Biochemist: The target is the lasso peptide biosynthesis B2 protein from a Xanthomonadales bacterium.

Target sequence: MNWHEKLLALLLLPKARNHIVLINKELESKPYDELLNNTYNHPIKKQSLESIVKAYFWASRLLEKGSCLPRSIALFQHLRAVGYEVEHKFGVNKNDSKLAAHAWVEYNGNPLNESADLRKKFTVMD

Starting nanobody, numbered sequentially: DVQLVESGGGLVQPGGSLRLSCAYSGSVSLFFLIDWYRQAPGKERELVAGIFIGGTSNADSTNYADSVKGRFTISRDSAKNTVYLQMNSLKPEDTAVYYCNALFYRDNEFYSYWGQGTQVTVSS

Predicted starting complex, target first:
Amino acid sequence: MNWHEKLLALLLLPKARNHIVLINKELESKPYDELLNNTYNHPIKKQSLESIVKAYFWASRLLEKGSCLPRSIALFQHLRAVGYEVEHKFGVNKNDSKLAAHAWVEYNGNPLNESADLRKKFTVMD
Amino acid sequence: DVQLVESGGGLVQPGGSLRLSCAYSGSVSLFFLIDWYRQAPGKERELVAGIFIGGTSNADSTNYADSVKGRFTISRDSAKNTVYLQMNSLKPEDTAVYYCNALFYRDNEFYSYWGQGTQVTVSS
């Protein structure tokens, strides 16, 4: 990631944080798939994919750990609003002694900022 | 508090039918997945069928174990917060305790809970 992309990610960080907080609050009262279909209003120039992704993952770390669901919904809404054709994915792993679940965003079939073995570990629920 | 209440088990002859119910409730943000598992005496618990209820409201994603495909149907009534397992063409090897399990989201984490189980016995 070049210097300009890092600077953009830092500038996006407060908005990304507030967006994740809002989505986490909306999850208390709104269906998950309604949130995926909601339009995020952003005044719109194409922004670097890498900058947006970095901003949302940095913001997620600042908010206390591991909230993949509100992060992935907010990231999906933002990327779609600026013109990237992205998919939101939800997967489960039933091979452990406990059920595990994960939510993420894909661009051109590639999970964004996720581990390389994600698709081996989780079965996508459509 | 999460609650899962299974019902509908019983004794049935081979070839018969039963419908199991799993009513789910609790102080959670979202329920995502309701599964039915079964455990026969001396065997490991195995997945029977599952239904994804956190996705598109118009079509639920379902899955089945190979041993029950074409005989069992999982469905939900979202107005009653209940998932059903319709079991047709029952065989003695379907005899087991049937458990529902819910995957839900609360406090920024995914959790699962097990019901208490309901006995299904298929015997002449």

Structural biologist: None of these binders has been made or assayed, so every structure and binding effect here is a prediction.

Biochemist: Is binding gained or reduced with T56S, in the binder's CDR2?

Structural biologist: Neither; predicted binding is about the same, so the parent sequence stays. Threonine only grazes target D33. Serine hydrogen-bonds to it through its own backbone, with no evident benefit.

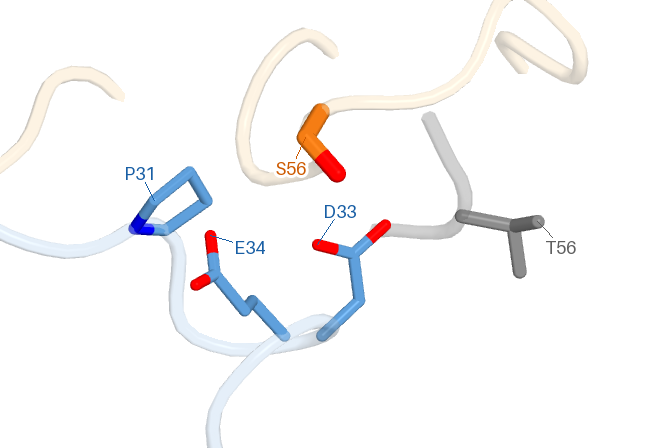
T56S near target P31, D33 and E34, with the old binder laid onto the new pose (old side chain gray, new orange, target blue). These views use one predicted model apiece and draw its polar contacts as dashes; the text follows the consensus of the predictions, so the two can differ.

Biochemist: What happens to binding with F52W and S57L, both in CDR2?

Structural biologist: It probably improves, and this becomes the parent sequence. Tryptophan keeps phenylalanine's contacts with target Y32 and F90 and also reaches M125. Leucine retains the backbone hydrogen bond to target D33 while resting against D33 and E34. Both plausibly bury more surface, so neither gets sole credit.

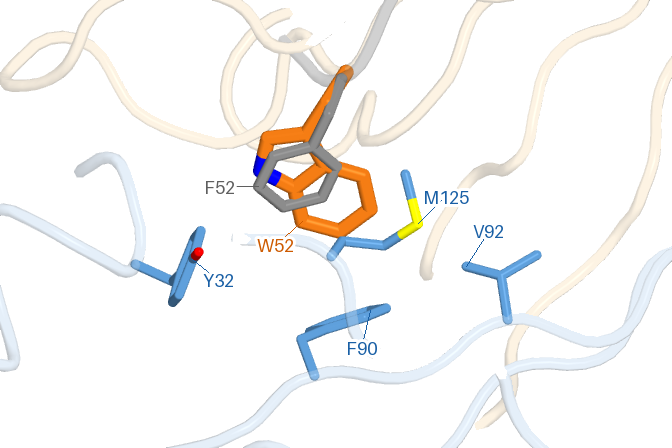
F52W with target Y32, F90, V92 and M125.

Biochemist: What would you expect F32L in CDR1 and Y105R in CDR3 to do to binding?

Structural biologist: Probably weaken it greatly; no reliable complex emerges. Binder F32 lies against target Y32, L69 and F90, while binder Y105 touches target L69 and hydrogen-bonds to N24 and S67. Losing both rings and putting a charge beside L69 may undermine this hydrophobic patch.

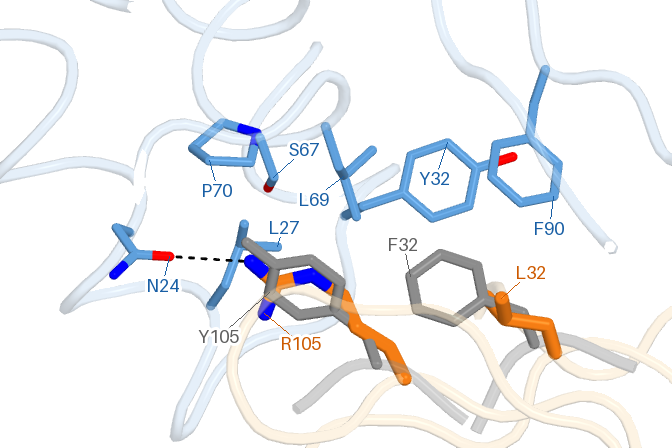
Y105R and F32L with target N24, Y32, L69 and F90.

Biochemist: Does a design with L57R, N108K and F110H bind more tightly than the parent sequence?

Structural biologist: No; predicted binding is far weaker, and the pose is uncertain. In the parent, L57 lies along target D33 and E34, N108 hydrogen-bonds to target N24, and F110 nestles against target L69, F90 and A101. Polar histidine may suit that last site poorly, though either new charge could contribute.

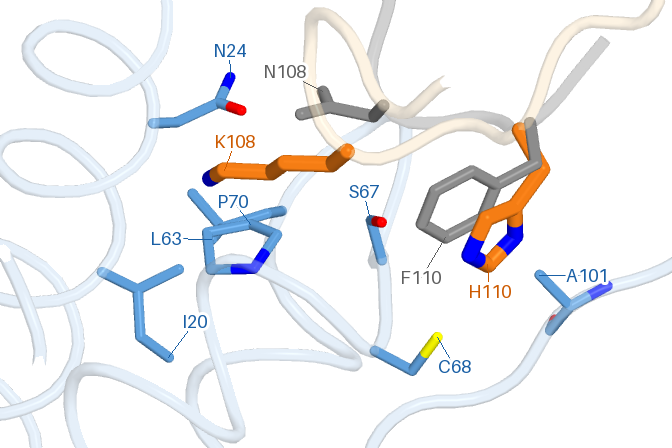
N108K and F110H laid onto the earlier design's pose, near target N24, S67 and A101.

Biochemist: Would N108L and F110D, in CDR3, make the binder better?

Structural biologist: Probably not; it looks far worse, with no trustworthy pose. Leucine cannot reproduce asparagine's side-chain hydrogen bond to target N24, and aspartate would bring a charge into nonpolar surroundings, which is usually costly.

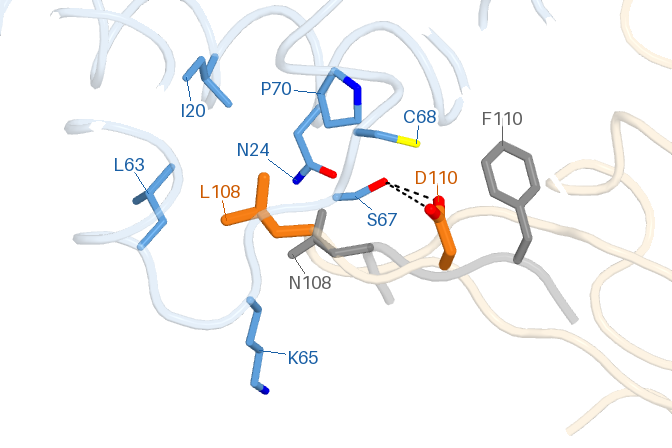
N108L and F110D with target N24, K65, S67 and C68.

Biochemist: True or false: S27K in CDR1 with W52N binds less tightly than the parent sequence.

Structural biologist: True, far less tightly in the prediction. Binder position 27 only brushes target E28 to begin with, and lysine finds no lasting partner. Small, polar asparagine gives up tryptophan's contacts with target Y32, F90 and M125, which seems the likelier cause.

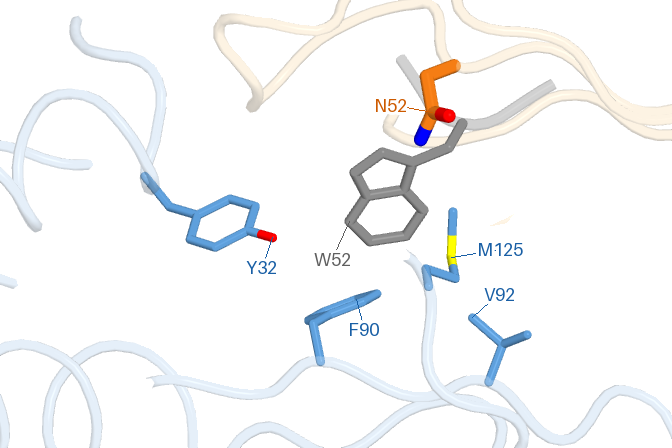
W52N with target Y32, F90, V92 and M125.

Biochemist: Is binding gained or reduced with F32K, plus G54M and G55N in CDR2?

Structural biologist: Sharply reduced, the prediction says. Lysine abandons the hydrophobic patch that phenylalanine covers, and the glycines' replacements hardly reach the target. Binder F31 moves against target Y32 and F90, apparently without compensating, and binder T56 and L57 lose their backbone bonds to target D33.

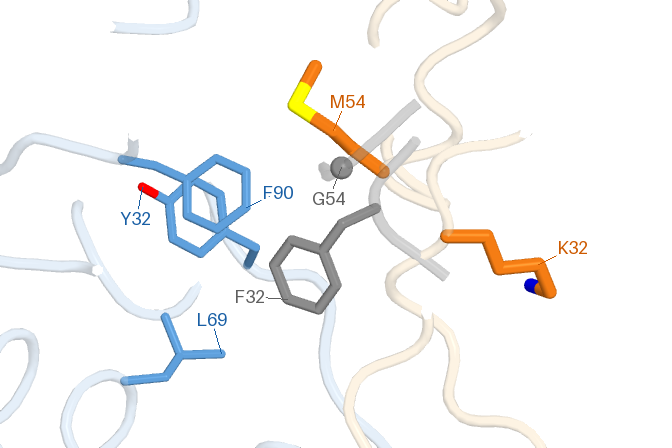
F32K and G54M with target Y32, L69 and F90.

Biochemist: What happens with F32Y and L33E in CDR1, plus D107E in CDR3?

Structural biologist: Binding probably deteriorates. The glutamates turn marginal contacts into salt bridges, binder E33 with target K94 and binder E107 with target K65. But tyrosine loses phenylalanine's contact with target L69, and binder L103 leaves target F90. Exposed charge pairs may not repay lost hydrophobic packing.

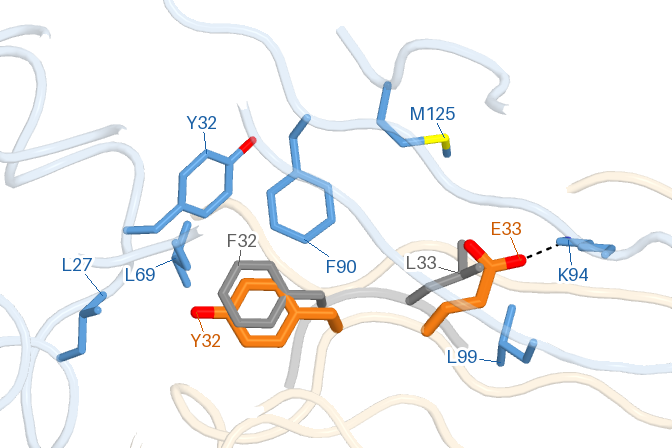
F32Y and L33E with target Y32, L69, F90 and K94.

Biochemist: What do you expect from L30N in CDR1, with G54P and L57I?

Structural biologist: Probably stronger binding, and all three enter the parent sequence. Leucine 30 simply leans on target L27, whereas asparagine hydrogen-bonds to the backbone of target L27, K30 and Y32. Proline settles against target Y32, which glycine scarcely reaches, and may stiffen CDR2. Isoleucine loses leucine's hold on target D33 and E34 here, so the other two are likelier contributors.

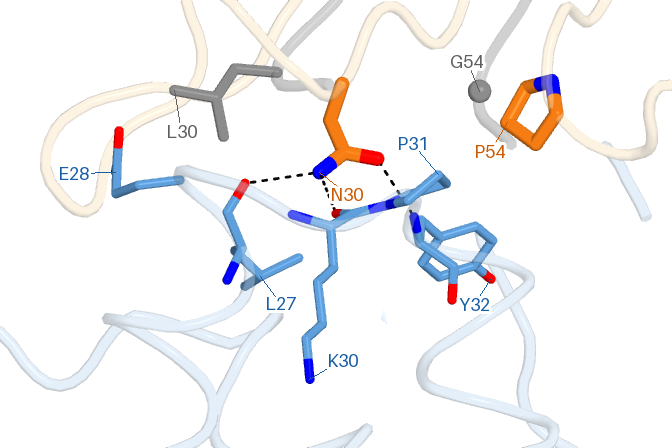
L30N and G54P with target L27, K30, P31 and Y32.

Biochemist: Does a design with N30R, plus L103V and R106F in CDR3, bind more tightly?

Structural biologist: No; modelled binding is weaker. Arginine forfeits asparagine's bonds to the target backbone and merely skims E28. Valine still touches target L99 but, being shorter, misses F90. Binder position 106 makes little contact either way, so the first two losses probably matter more.

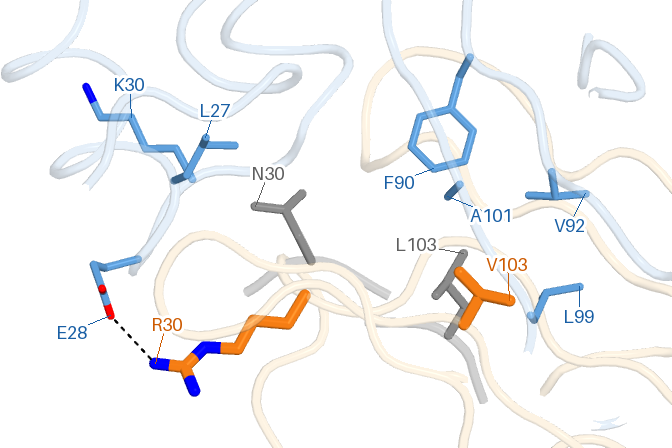
N30R and L103V with target L27, K30, F90 and L99.

Biochemist: Would G55I, R106K and N108L make the binder better?

Structural biologist: Probably not; it looks worse. Isoleucine loses glycine's backbone bond to target D33, and lysine loses arginine's faint contact with target E28. Leucine fits against target N24, K65 and S67, but trades a hydrogen bond to K65's backbone for one to S67. Binder Y105 also loses its bond to target N24. The cost may be spread over several polar contacts.

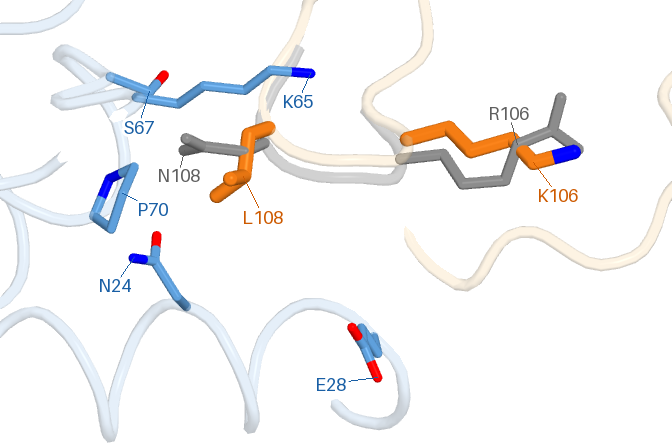
N108L and R106K with target N24, E28, K65 and S67.

Biochemist: True or false: F110Q alone binds less tightly than the parent sequence.

Structural biologist: True, and the predicted loss is large. Glutamine hydrogen-bonds to the backbone of target A101 but lets go of L69 and F90, and the pose shifts. This single mutation suggests that a hydrogen bond cannot replace the ring's nonpolar packing.

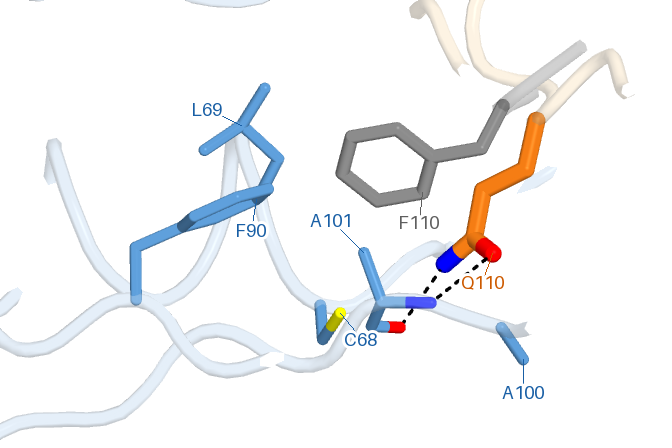
F110Q with target L69, F90 and A101.

Biochemist: Is binding gained or reduced with S29D in CDR1 and L103Q?

Structural biologist: Heavily reduced in the model, with no dependable pose. Binder S29 hydrogen-bonds to the backbone of target E28, whose charge could repel aspartate. Glutamine would put a polar amide where leucine meets target F90 and L99. Either might be responsible.

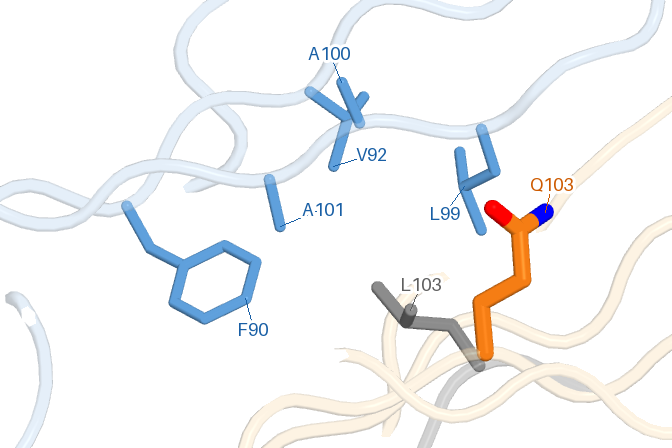
L103Q laid onto the earlier design's pose, near target F90, L99 and A101.

Biochemist: What happens to binding with F110Y?

Structural biologist: It probably deteriorates. Tyrosine keeps the contacts with target L69, F90 and A101 and adds C68, while binder Y105 loses its bond to target N24. The contacts don't fully explain this; perhaps the site accommodates a hydroxyl poorly.

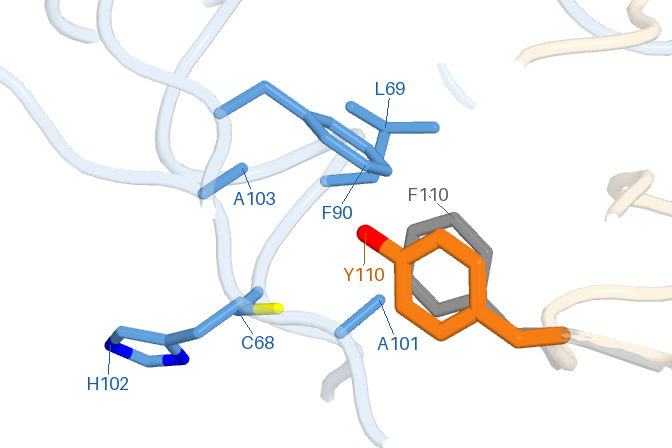
F110Y with target C68, L69, F90 and A101.

Biochemist: What would you expect L33Y and L103W to do?

Structural biologist: Probably weaken binding greatly. Tyrosine keeps leucine's contact with target M125 but loses V92. Tryptophan spreads beyond target F90 and L99 to V92, A100 and A101, yet the pose shifts and binder S29 and N30 lose bonds to the target backbone. The extra bulk may push the binder out of position.

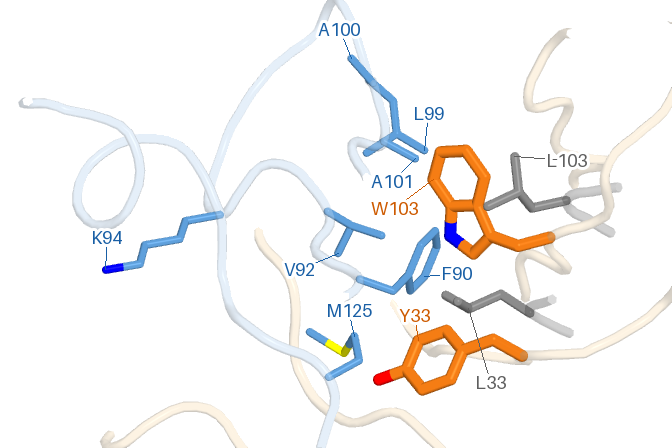
L103W and L33Y with target F90, V92, L99 and M125.

Biochemist: Does a design with L33R, G55A and L103K bind more tightly?

Structural biologist: No; computed binding is far weaker, and the binder can't be placed reliably. Positive charges replace leucines that cover target V92, M125, F90 and L99, a likely mismatch near target K94. Alanine might also disturb glycine's backbone bond to target D33.

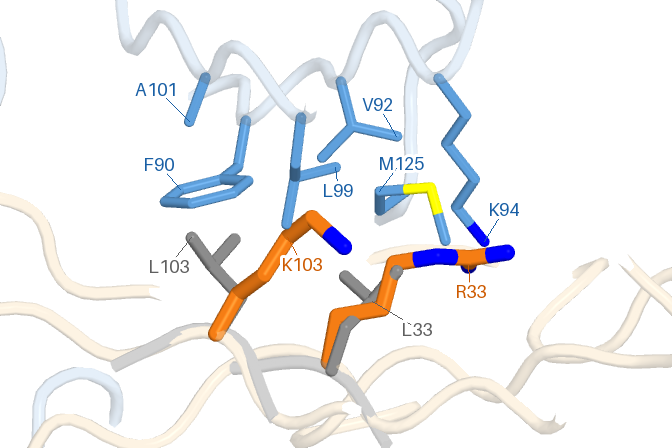
L103K and L33R laid onto the earlier design's pose, near target F90, V92, K94 and L99.

Biochemist: Would S29F make the binder better?

Structural biologist: Probably, yes, and it joins the parent sequence. Serine's bond to the backbone of target E28 goes, but the ring lies along target E28, S29, K30 and P31. Binder P54 and T56 also gain backbone bonds to target D33. Broader coverage of this loop seems to outweigh the few contacts lost.

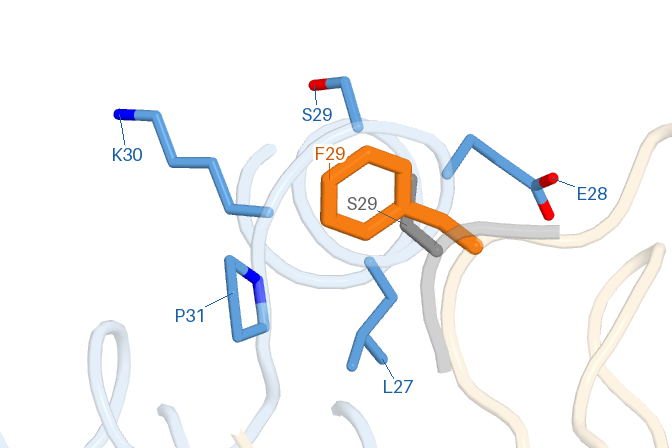
S29F with target E28, S29, K30 and P31.

Biochemist: True or false: W52Y, G55Y and F110L together bind less tightly than the parent sequence.

Structural biologist: True, weaker binding is predicted. Binder Y52 reaches target D126 but loses Y32, and L110 keeps only target F90, dropping L69 and A101. Binder Y55 adds packing against target D33 and D126, while binder P54 and I57 lose backbone bonds to D33. Thinner hydrophobic coverage may be part of the cost.

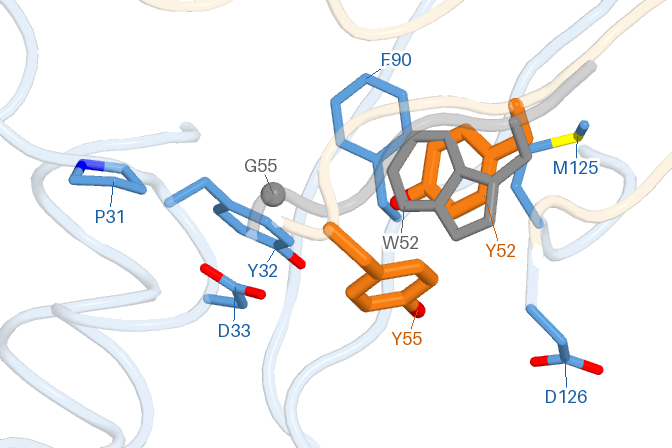
W52Y and G55Y with target Y32, D33, F90 and D126.

Biochemist: Which design comes out best overall?

Structural biologist: The one carrying S29F, L30N, F52W, G54P and S57I. It is predicted to bind far better than the starting nanobody, with a confidently modelled interface.

Its sequence: DVQLVESGGGLVQPGGSLRLSCAYSGSVFNFFLIDWYRQAPGKERELVAGIWIPGTINADSTNYADSVKGRFTISRDSAKNTVYLQMNSLKPEDTAVYYCNALFYRDNEFYSYWGQGTQVTVSS

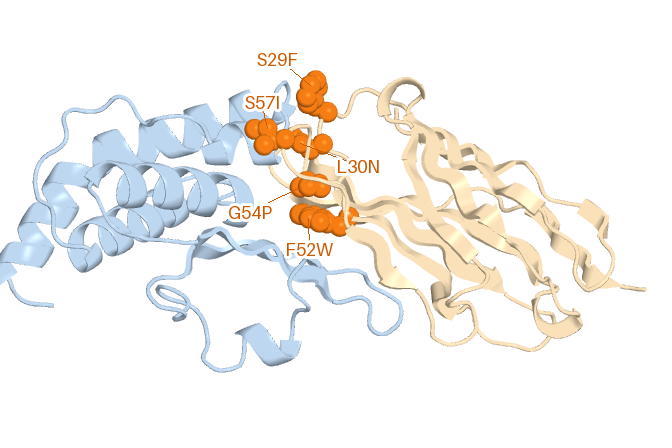
The final complex, target pale blue and binder pale orange, with side chains that differ from the start as orange spheres.

Biochemist: What does this target want from a binder?

Structural biologist: The predictions favor well-fitted nonpolar side chains over target Y32, L69, F90, L99, A101 and M125, supplied by binder F32, W52, L103 and F110. The evidence is clearest at binder 110, where even tyrosine does worse than phenylalanine. The other three are only ever changed alongside further mutations.

Along the target's stretch from L27 to E34, they favor phenylalanine at binder 29, asparagine at 30 to bond with the backbone, and a CDR2 whose backbone engages target D33. Around the edge, binder Y105 hydrogen-bonds to target N24, while binder D35 and E109 pair with target K94 and K65.

The predictions argue against putting charged or polar groups on the hydrophobic patch, shrinking or enlarging binder L103, and giving up central packing for extra salt bridges.